User: The target, archaeal 30S ribosomal protein S24e, mixes charged side chains with greasy ones. A helical minibinder has to cover such a surface without burying charges that lack a partner.

The target sequence is MNIKILEEVESKLLGIKRLVLEVDHANSATPKREDIKNHIVKKYSVESNLVAVRNIFTNFGMNTSKVIVNIYNNEKDLKFLEPPKGKKVEAKKAA

The starting binder is NNDNEEEEDQYDDIYKVYKKLQYYAKDKGVDKKKTKKVLKKLKKQIKKIKKKKKKLSPKEFIEKLDKILEEAIKEIEKN

Backbone model:
């Protein structure tokens, strides 16, 4: 699994660094959020509890995916600003 | 369907702006009535940005949110 950073944007007031990634998963299934998170933790030398993987968009007919990741300045902001995806997923299913 | 997923991400960013303002106001001991007034102005500004969201790059969108949050924080501190 090869990860390329396409864009890096920072919001100082929100305390977020947002990454737009291109993930090449040629012979593998669509990457899991945990796998992407572990890669970012290692690459940026940050704690895993500061990284939130938001979205994974897989290009049809290609072995690449676009991934949006937020890195927070502290765990308090992450927990305050990022609701757990599991608890919010029900809104998507209802729609 | 990808549009729906991108829309949810932008709504999450908007939600974060609201929560950050409320957190900042509480931390500074600002009156709830004043915080609600400033939040109402912020919601109007965000509504304008939402109408332009498909014309904005992800970077432009978050930068506009950051700017209007900065203005709201200054308004909170003004009185």
């Amino acid at each position: 699994m090869n990860i390329k950073i396409l864009e890096e944007v920072e919001s100082k007031l929100l305390g977020i660094k947002r990454l737009v990634l291109e993930v090449d998963h040629a012979n593998s299934a669509t990457p899991k959020r945990e796998d992407i998170k572990n890669h970012i933790v290692k690459k940026y030398s940050v704690e895993s509890n500061l990284v939130a993987v938001r979205n994974i968009f897989t290009n049809f007919g290609m072995n690449t995916s676009k991934v949006i990741v937020n890195i927070y300045n502290n765990e308090k902001d992450l927990k305050f600003l990022e609701p757990p995806k599991g608890k919010k997923v029900e809104a998507k299913k209802a729609a | 369907n990808n549009d729906n997923e991108e829309e949810e991400d932008q709504y999450d960013d908007i939600y974060k702006v609201y929560k950050k303002l409320q957190y900042y106001a509480k931390d500074k001991g600002v009156d709830k009535k004043k915080t609600k007034k400033v939040l109402k102005k912020l919601k109007k500004q965000i509504k304008k940005i939402k109408k332009k969201k498909k014309k904005l790059s992800p970077k432009e969108f978050i930068e506009k949110l950051d700017k209007i949050l900065e203005e709201a924080i200054k308004e909170i501190e003004k009185n």

Expert: All structures and binding effects here are computed, and none is measured. The starting binder has no reliably placed binding mode. Each candidate is compared with the baseline, the best design so far.

User: Does Lys20→Gln, in the binder's first helix, retain, exceed or fall short of the baseline's binding?

Expert: It is predicted to fall short. The change removes a positive charge, but neither version docks convincingly, so contacts cannot explain the loss.

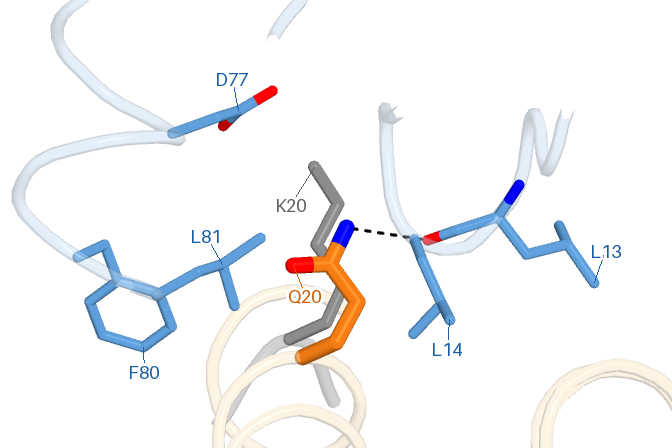
Lys20→Gln near target Leu13, Leu14 and Phe80, with the old side chain gray, the new one orange and target residues blue. Dashes in these pictures mark polar contacts in a single prediction; the text follows the consensus of the predictions, so the two can differ.

User: Is Glu5→Pro/Tyr23→Leu, in the same helix, expected to increase affinity?

Expert: No, little change is expected. The model does place this candidate, with Pro5 against target Phe57 and Leu23 against target Lys76 and Phe80, but the starting design remains the baseline.

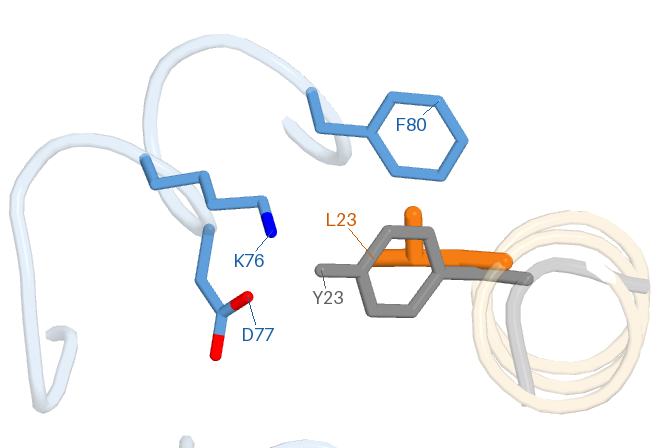
Tyr23→Leu with target Lys76, Asp77 and Phe80.

User: Quick check on Asp12→Glu: gain, loss or wash?

Expert: A predicted wash. This first-helix side chain grows longer but stays acidic, and the binder's placement remains uncertain.

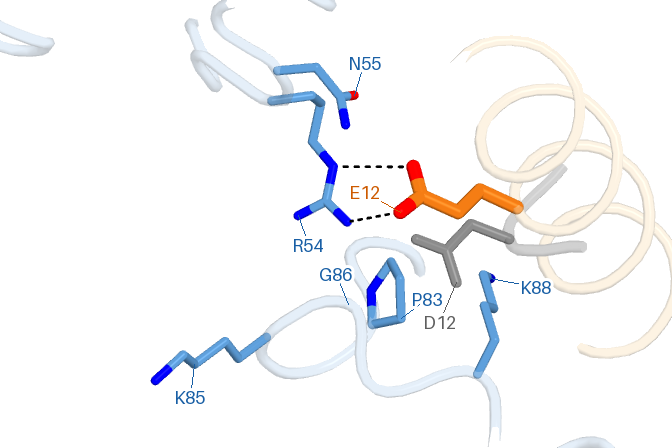
Asp12→Glu with target Arg54, Pro83 and Lys88.

User: How does Glu8→Gln compare with the baseline?

Expert: It retains about the same predicted binding. Neutralizing this acid early in the first helix yields no dependable docking.

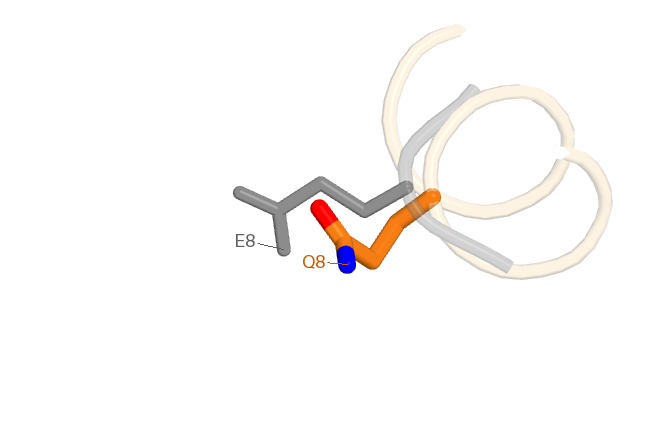
Glu8→Gln, with the old binder overlaid on the new pose and no target residue near enough to draw.

User: Should Tyr23→Phe raise affinity?

Expert: No change is expected. The ring loses its hydroxyl, and the complex stays unresolved.

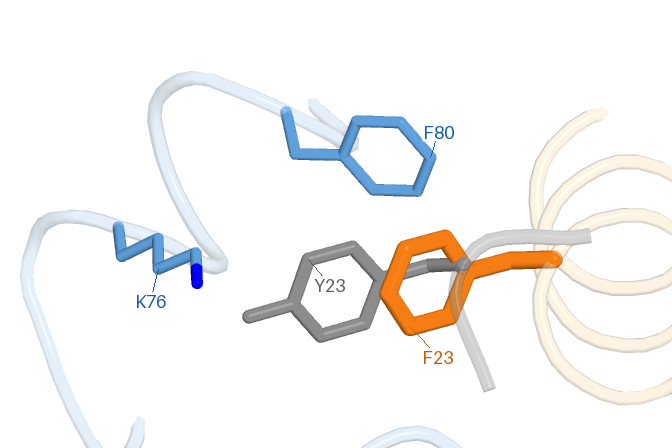
Tyr23→Phe with target Lys76 and Phe80.

User: Gain, loss or wash for Lys16→Met?

Expert: A predicted gain. The binder now settles into a defined position, with Met16 in the first helix touching target Ile16 and Leu81. Methionine is long and flexible like lysine but uncharged, which probably suits these greasy neighbors. This becomes the baseline.

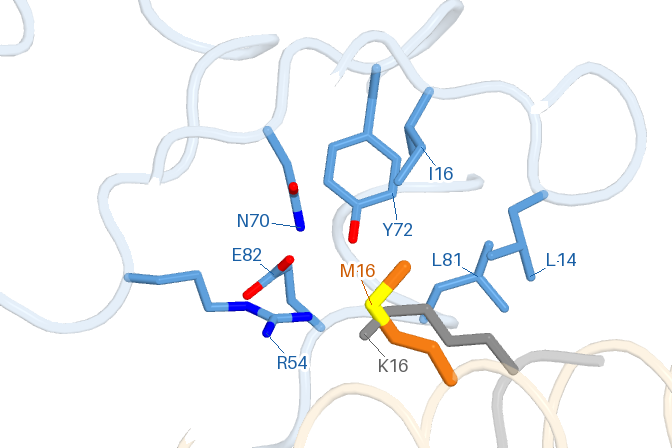
Lys16→Met with target Leu14, Ile16 and Leu81.

User: Does Asp12→Ile/Glu63→Ala match, beat or trail that baseline?

Expert: It beats it in the prediction, and both changes carry forward. Binder Asp12 lies against target Pro83 and forms a salt bridge with Lys88, whereas Ile12 rests on Pro83 and Arg54. In the third helix, Glu63 touches target Val9, while Ala63 has no lasting contact.

Binder Asp9 and Lys19 gain hydrogen bonds to target Arg54 and Phe80, respectively, although Tyr15 leaves target Pro83 and Pro84, and Lys20 loses its bond to target Leu13. Removing acids from nonpolar surroundings may help, but neither change can be credited alone.

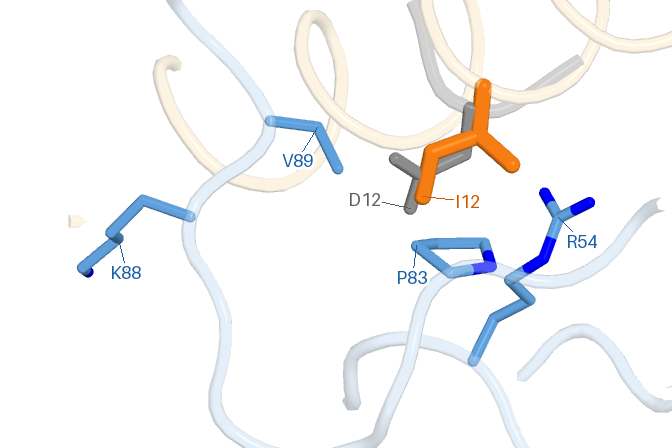
Asp12→Ile with target Arg54, Pro83, Lys88 and Val89.

User: Is Asp13→Asn expected to strengthen binding?

Expert: No, a decrease is expected. From the first helix, Asp13 forms salt bridges with target Arg18 and Arg54. Asparagine has a similar shape without the charge, and the docking becomes uncertain, suggesting that the charge helps anchor the binder.

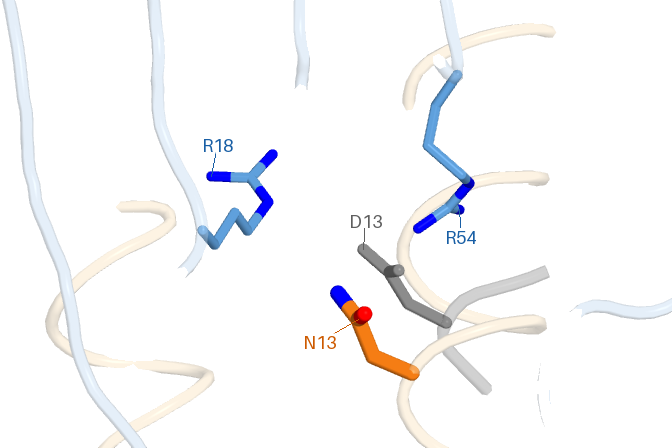
Asp13→Asn with target Arg18 and Arg54.

User: And Tyr15→Arg: gain, loss or wash?

Expert: A predicted loss. Tyr15 has no persistent target contact, and Arg15 only grazes target Pro83. Despite new contacts elsewhere, binder Asp9 and Asp13 both lose hold of target Arg54, so the cost may be indirect.

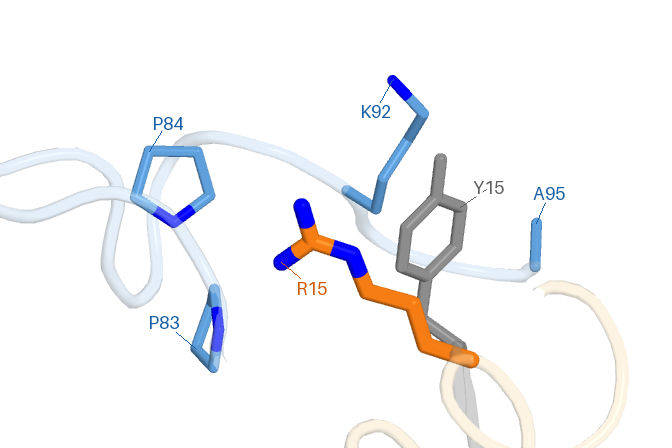
Tyr15→Arg with target Pro83, Pro84 and Lys92.

User: Where does Asp13→Tyr stand against the baseline?

Expert: Its predicted binding falls short. The ring lies against target Leu14, Ile16 and Arg18, but position 13 loses its salt bridges. The binder shifts, and its Asp9 trades target Arg54 for Arg18. As with asparagine, a neutral residue seems a poor substitute for the acid.

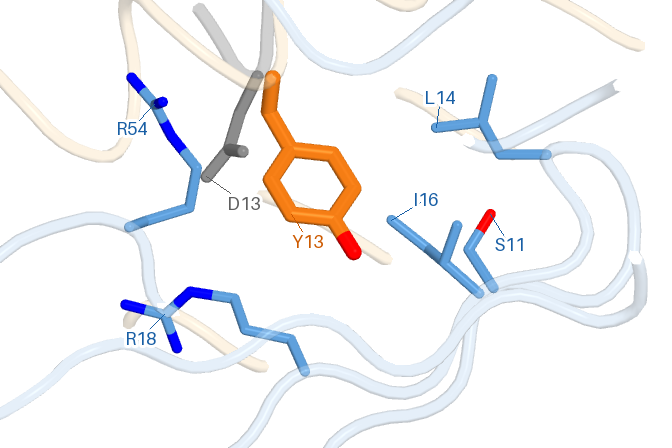
Asp13→Tyr with target Leu14, Ile16, Arg18 and Arg54.

User: Would Asp9→Leu increase affinity?

Expert: No, it is expected to stay about level. Asp9, in the first helix, touches target Asn55 and holds Arg54 through a salt bridge and a backbone hydrogen bond. Leu9 instead meets target Ile56 and Ile68 as the binder shifts. New nonpolar packing may offset the lost polar contacts. The baseline keeps Asp9.

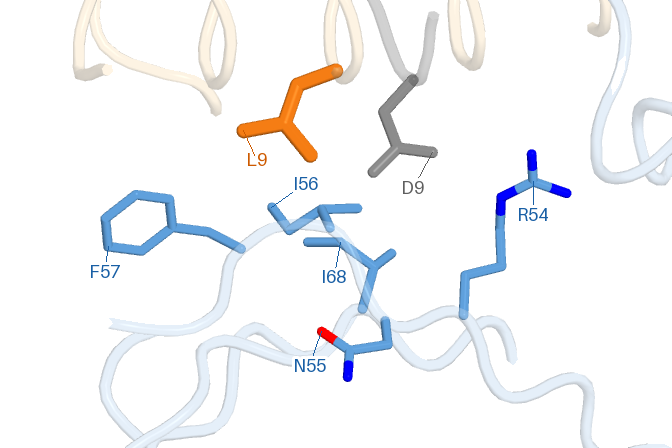
Asp9→Leu with target Arg54, Ile56 and Ile68.

User: What is the verdict on Tyr15→Arg/Gln22→Leu?

Expert: A predicted loss. Arg15 now hydrogen-bonds to the backbone of target Phe80 and touches Leu81, while binder position 22 stays unengaged either way. The binder moves, pulling its Asp9 from target Arg54 and its Ile12 from target Pro83. Arg15 also loses on its own, so Leu22 need not be responsible.

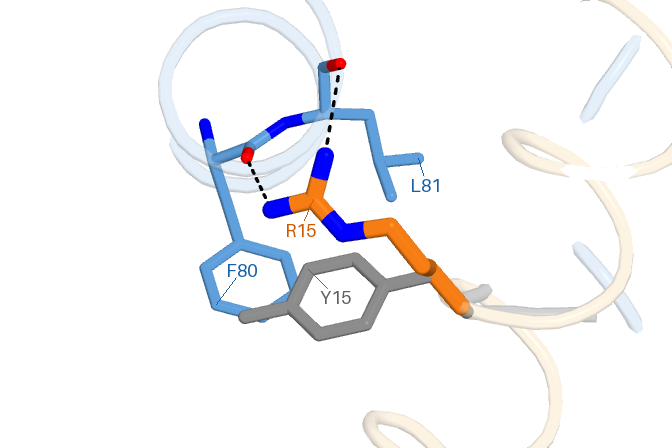
Tyr15→Arg with target Phe80 and Leu81, the old binder overlaid on the new pose.

User: Does Tyr15→His/Lys19→Arg keep, exceed or fall below baseline binding?

Expert: It falls below in the prediction. In the baseline, Lys19 of the first helix leans on target Phe80 and hydrogen-bonds to its backbone. This candidate has no trustworthy placement, and the effects of its changes cannot be separated.

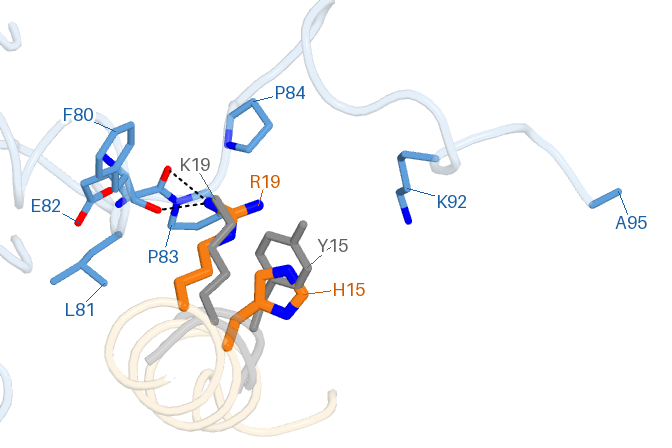
Tyr15→His/Lys19→Arg with target Phe80, Leu81 and Pro83.

User: Is Glu5→Lys expected to improve affinity?

Expert: Yes, an increase is expected. Near the start of the first helix, Glu5 simply touches target Phe57. Lys5 keeps that contact, bonds through its own backbone to target Asn55, and hydrogen-bonds to the backbone of target Ile56. Unlike glutamate, lysine can donate to a carbonyl, which may explain the gain. This is the new baseline.

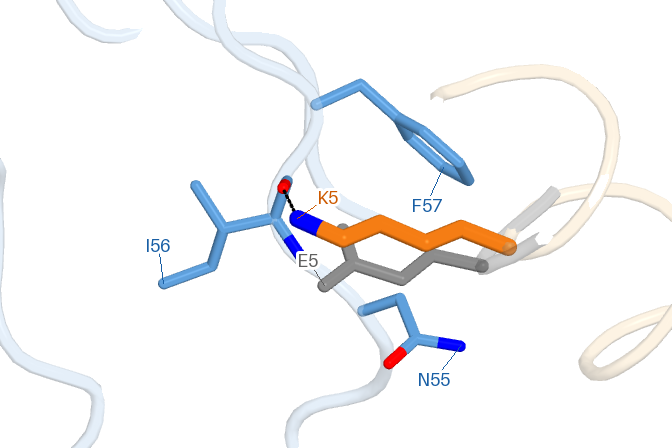
Glu5→Lys with target Asn55, Ile56 and Phe57.

User: Lys20→Gln on this baseline: gain, loss or wash?

Expert: A large predicted loss. Both side chains touch target Leu14, and glutamine adds a hydrogen bond to its backbone. But the binder shifts, its Lys5 loses the bonds to target Asn55 and Ile56, and its Glu6 leaves target Phe57. The local bond apparently cannot repay that disruption.

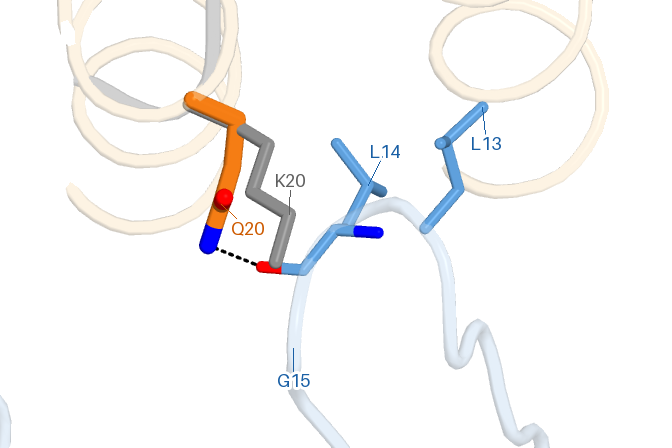
Lys20→Gln with target Leu13, Leu14 and Gly15, the old binder overlaid on the new pose.

User: How does Lys19→Gln measure up to the baseline?

Expert: It is predicted to fall short. Gln19 still touches target Phe80 but lacks the hydrogen bond to its backbone, perhaps because glutamine is shorter. Binder Lys59 also loses its bond to target Glu7.

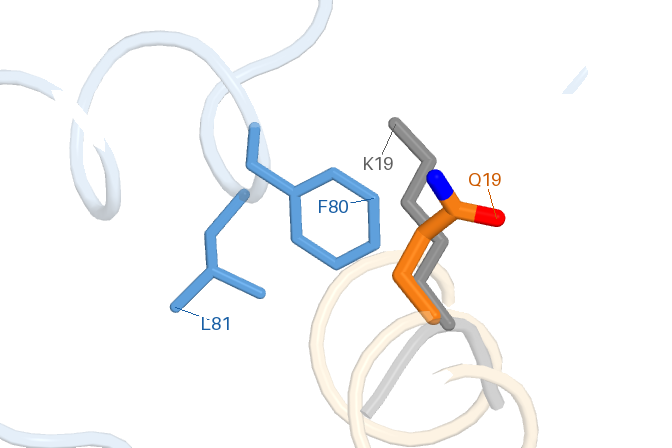
Lys19→Gln with target Phe80 and Leu81.

User: Should Lys59→Ala increase affinity?

Expert: Yes, a large increase is expected, and the change is kept. Early in the third helix, Lys59 touches target Glu7 and Val9 and bonds to Glu7 through its own backbone. Ala59 loses the bond but keeps the packing. Binder Asp9 gains a salt bridge with target Arg54 and contact with Ile68, while binder Val17 reaches target Leu14. A small side chain may let the helices seat better against the target's strands.

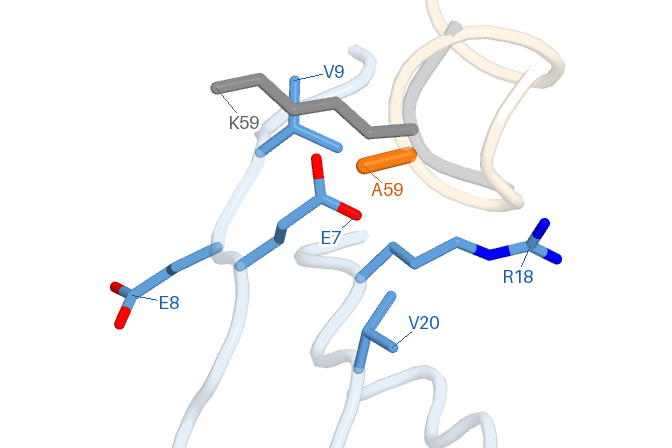
Lys59→Ala with target Glu7, Val9 and Val20.

User: Which design is best overall?

Expert: The one carrying Glu5→Lys/Asp12→Ile/Lys16→Met/Lys59→Ala/Glu63→Ala. Its predicted binding is far better than that of the start, and its interface is modelled with confidence.

Its sequence is NNDNKEEEDQYIDIYMVYKKLQYYAKDKGVDKKKTKKVLKKLKKQIKKIKKKKKKLSPAEFIAKLDKILEEAIKEIEKN

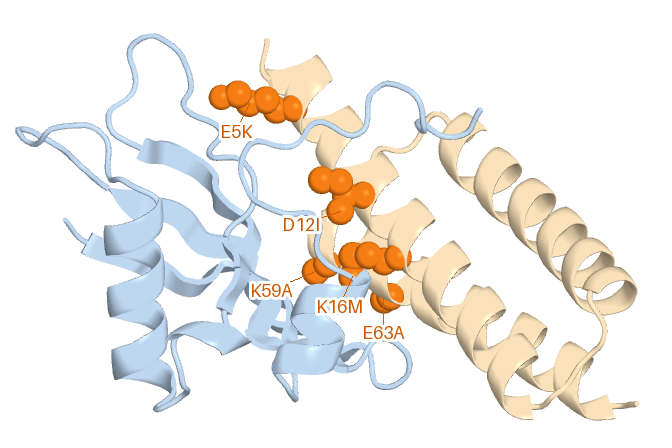
The final complex, with the target pale blue, the binder pale orange and side chains that differ from the start as orange spheres.

User: What does this target want from a binder?

Expert: The predictions favor a first helix that alternates charge with nonpolar packing. They favor an acid at binder position 13, facing target Arg18 and Arg54. Asp9 also pairs with Arg54, though leucine does about as well there. Uncharged Met16 suits target Leu14 and Leu81. Ile12 covers target Pro83 and Val89, but its benefit is seen only together with Ala63.

Lysine is favored at binder position 5 beside target Asn55 and Phe57, at 19 reaching the backbone of target Phe80, and at 20 against target Leu14. In the third helix, the predictions favor a small residue at 59, over target Glu7 and Val9. Binder Pro58, Ile62, Asp66, Leu69 and Ile73 extend the interface across target Val20, Ser11, Leu13 and Leu14, though no candidate varies them.

The predictions argue against neutralizing binder Asp13, putting glutamine at 19 or 20, placing arginine at 15, and leaving lysine at 16 or 59. They also disfavor a new local contact that comes with the first helix losing its other holds on the target.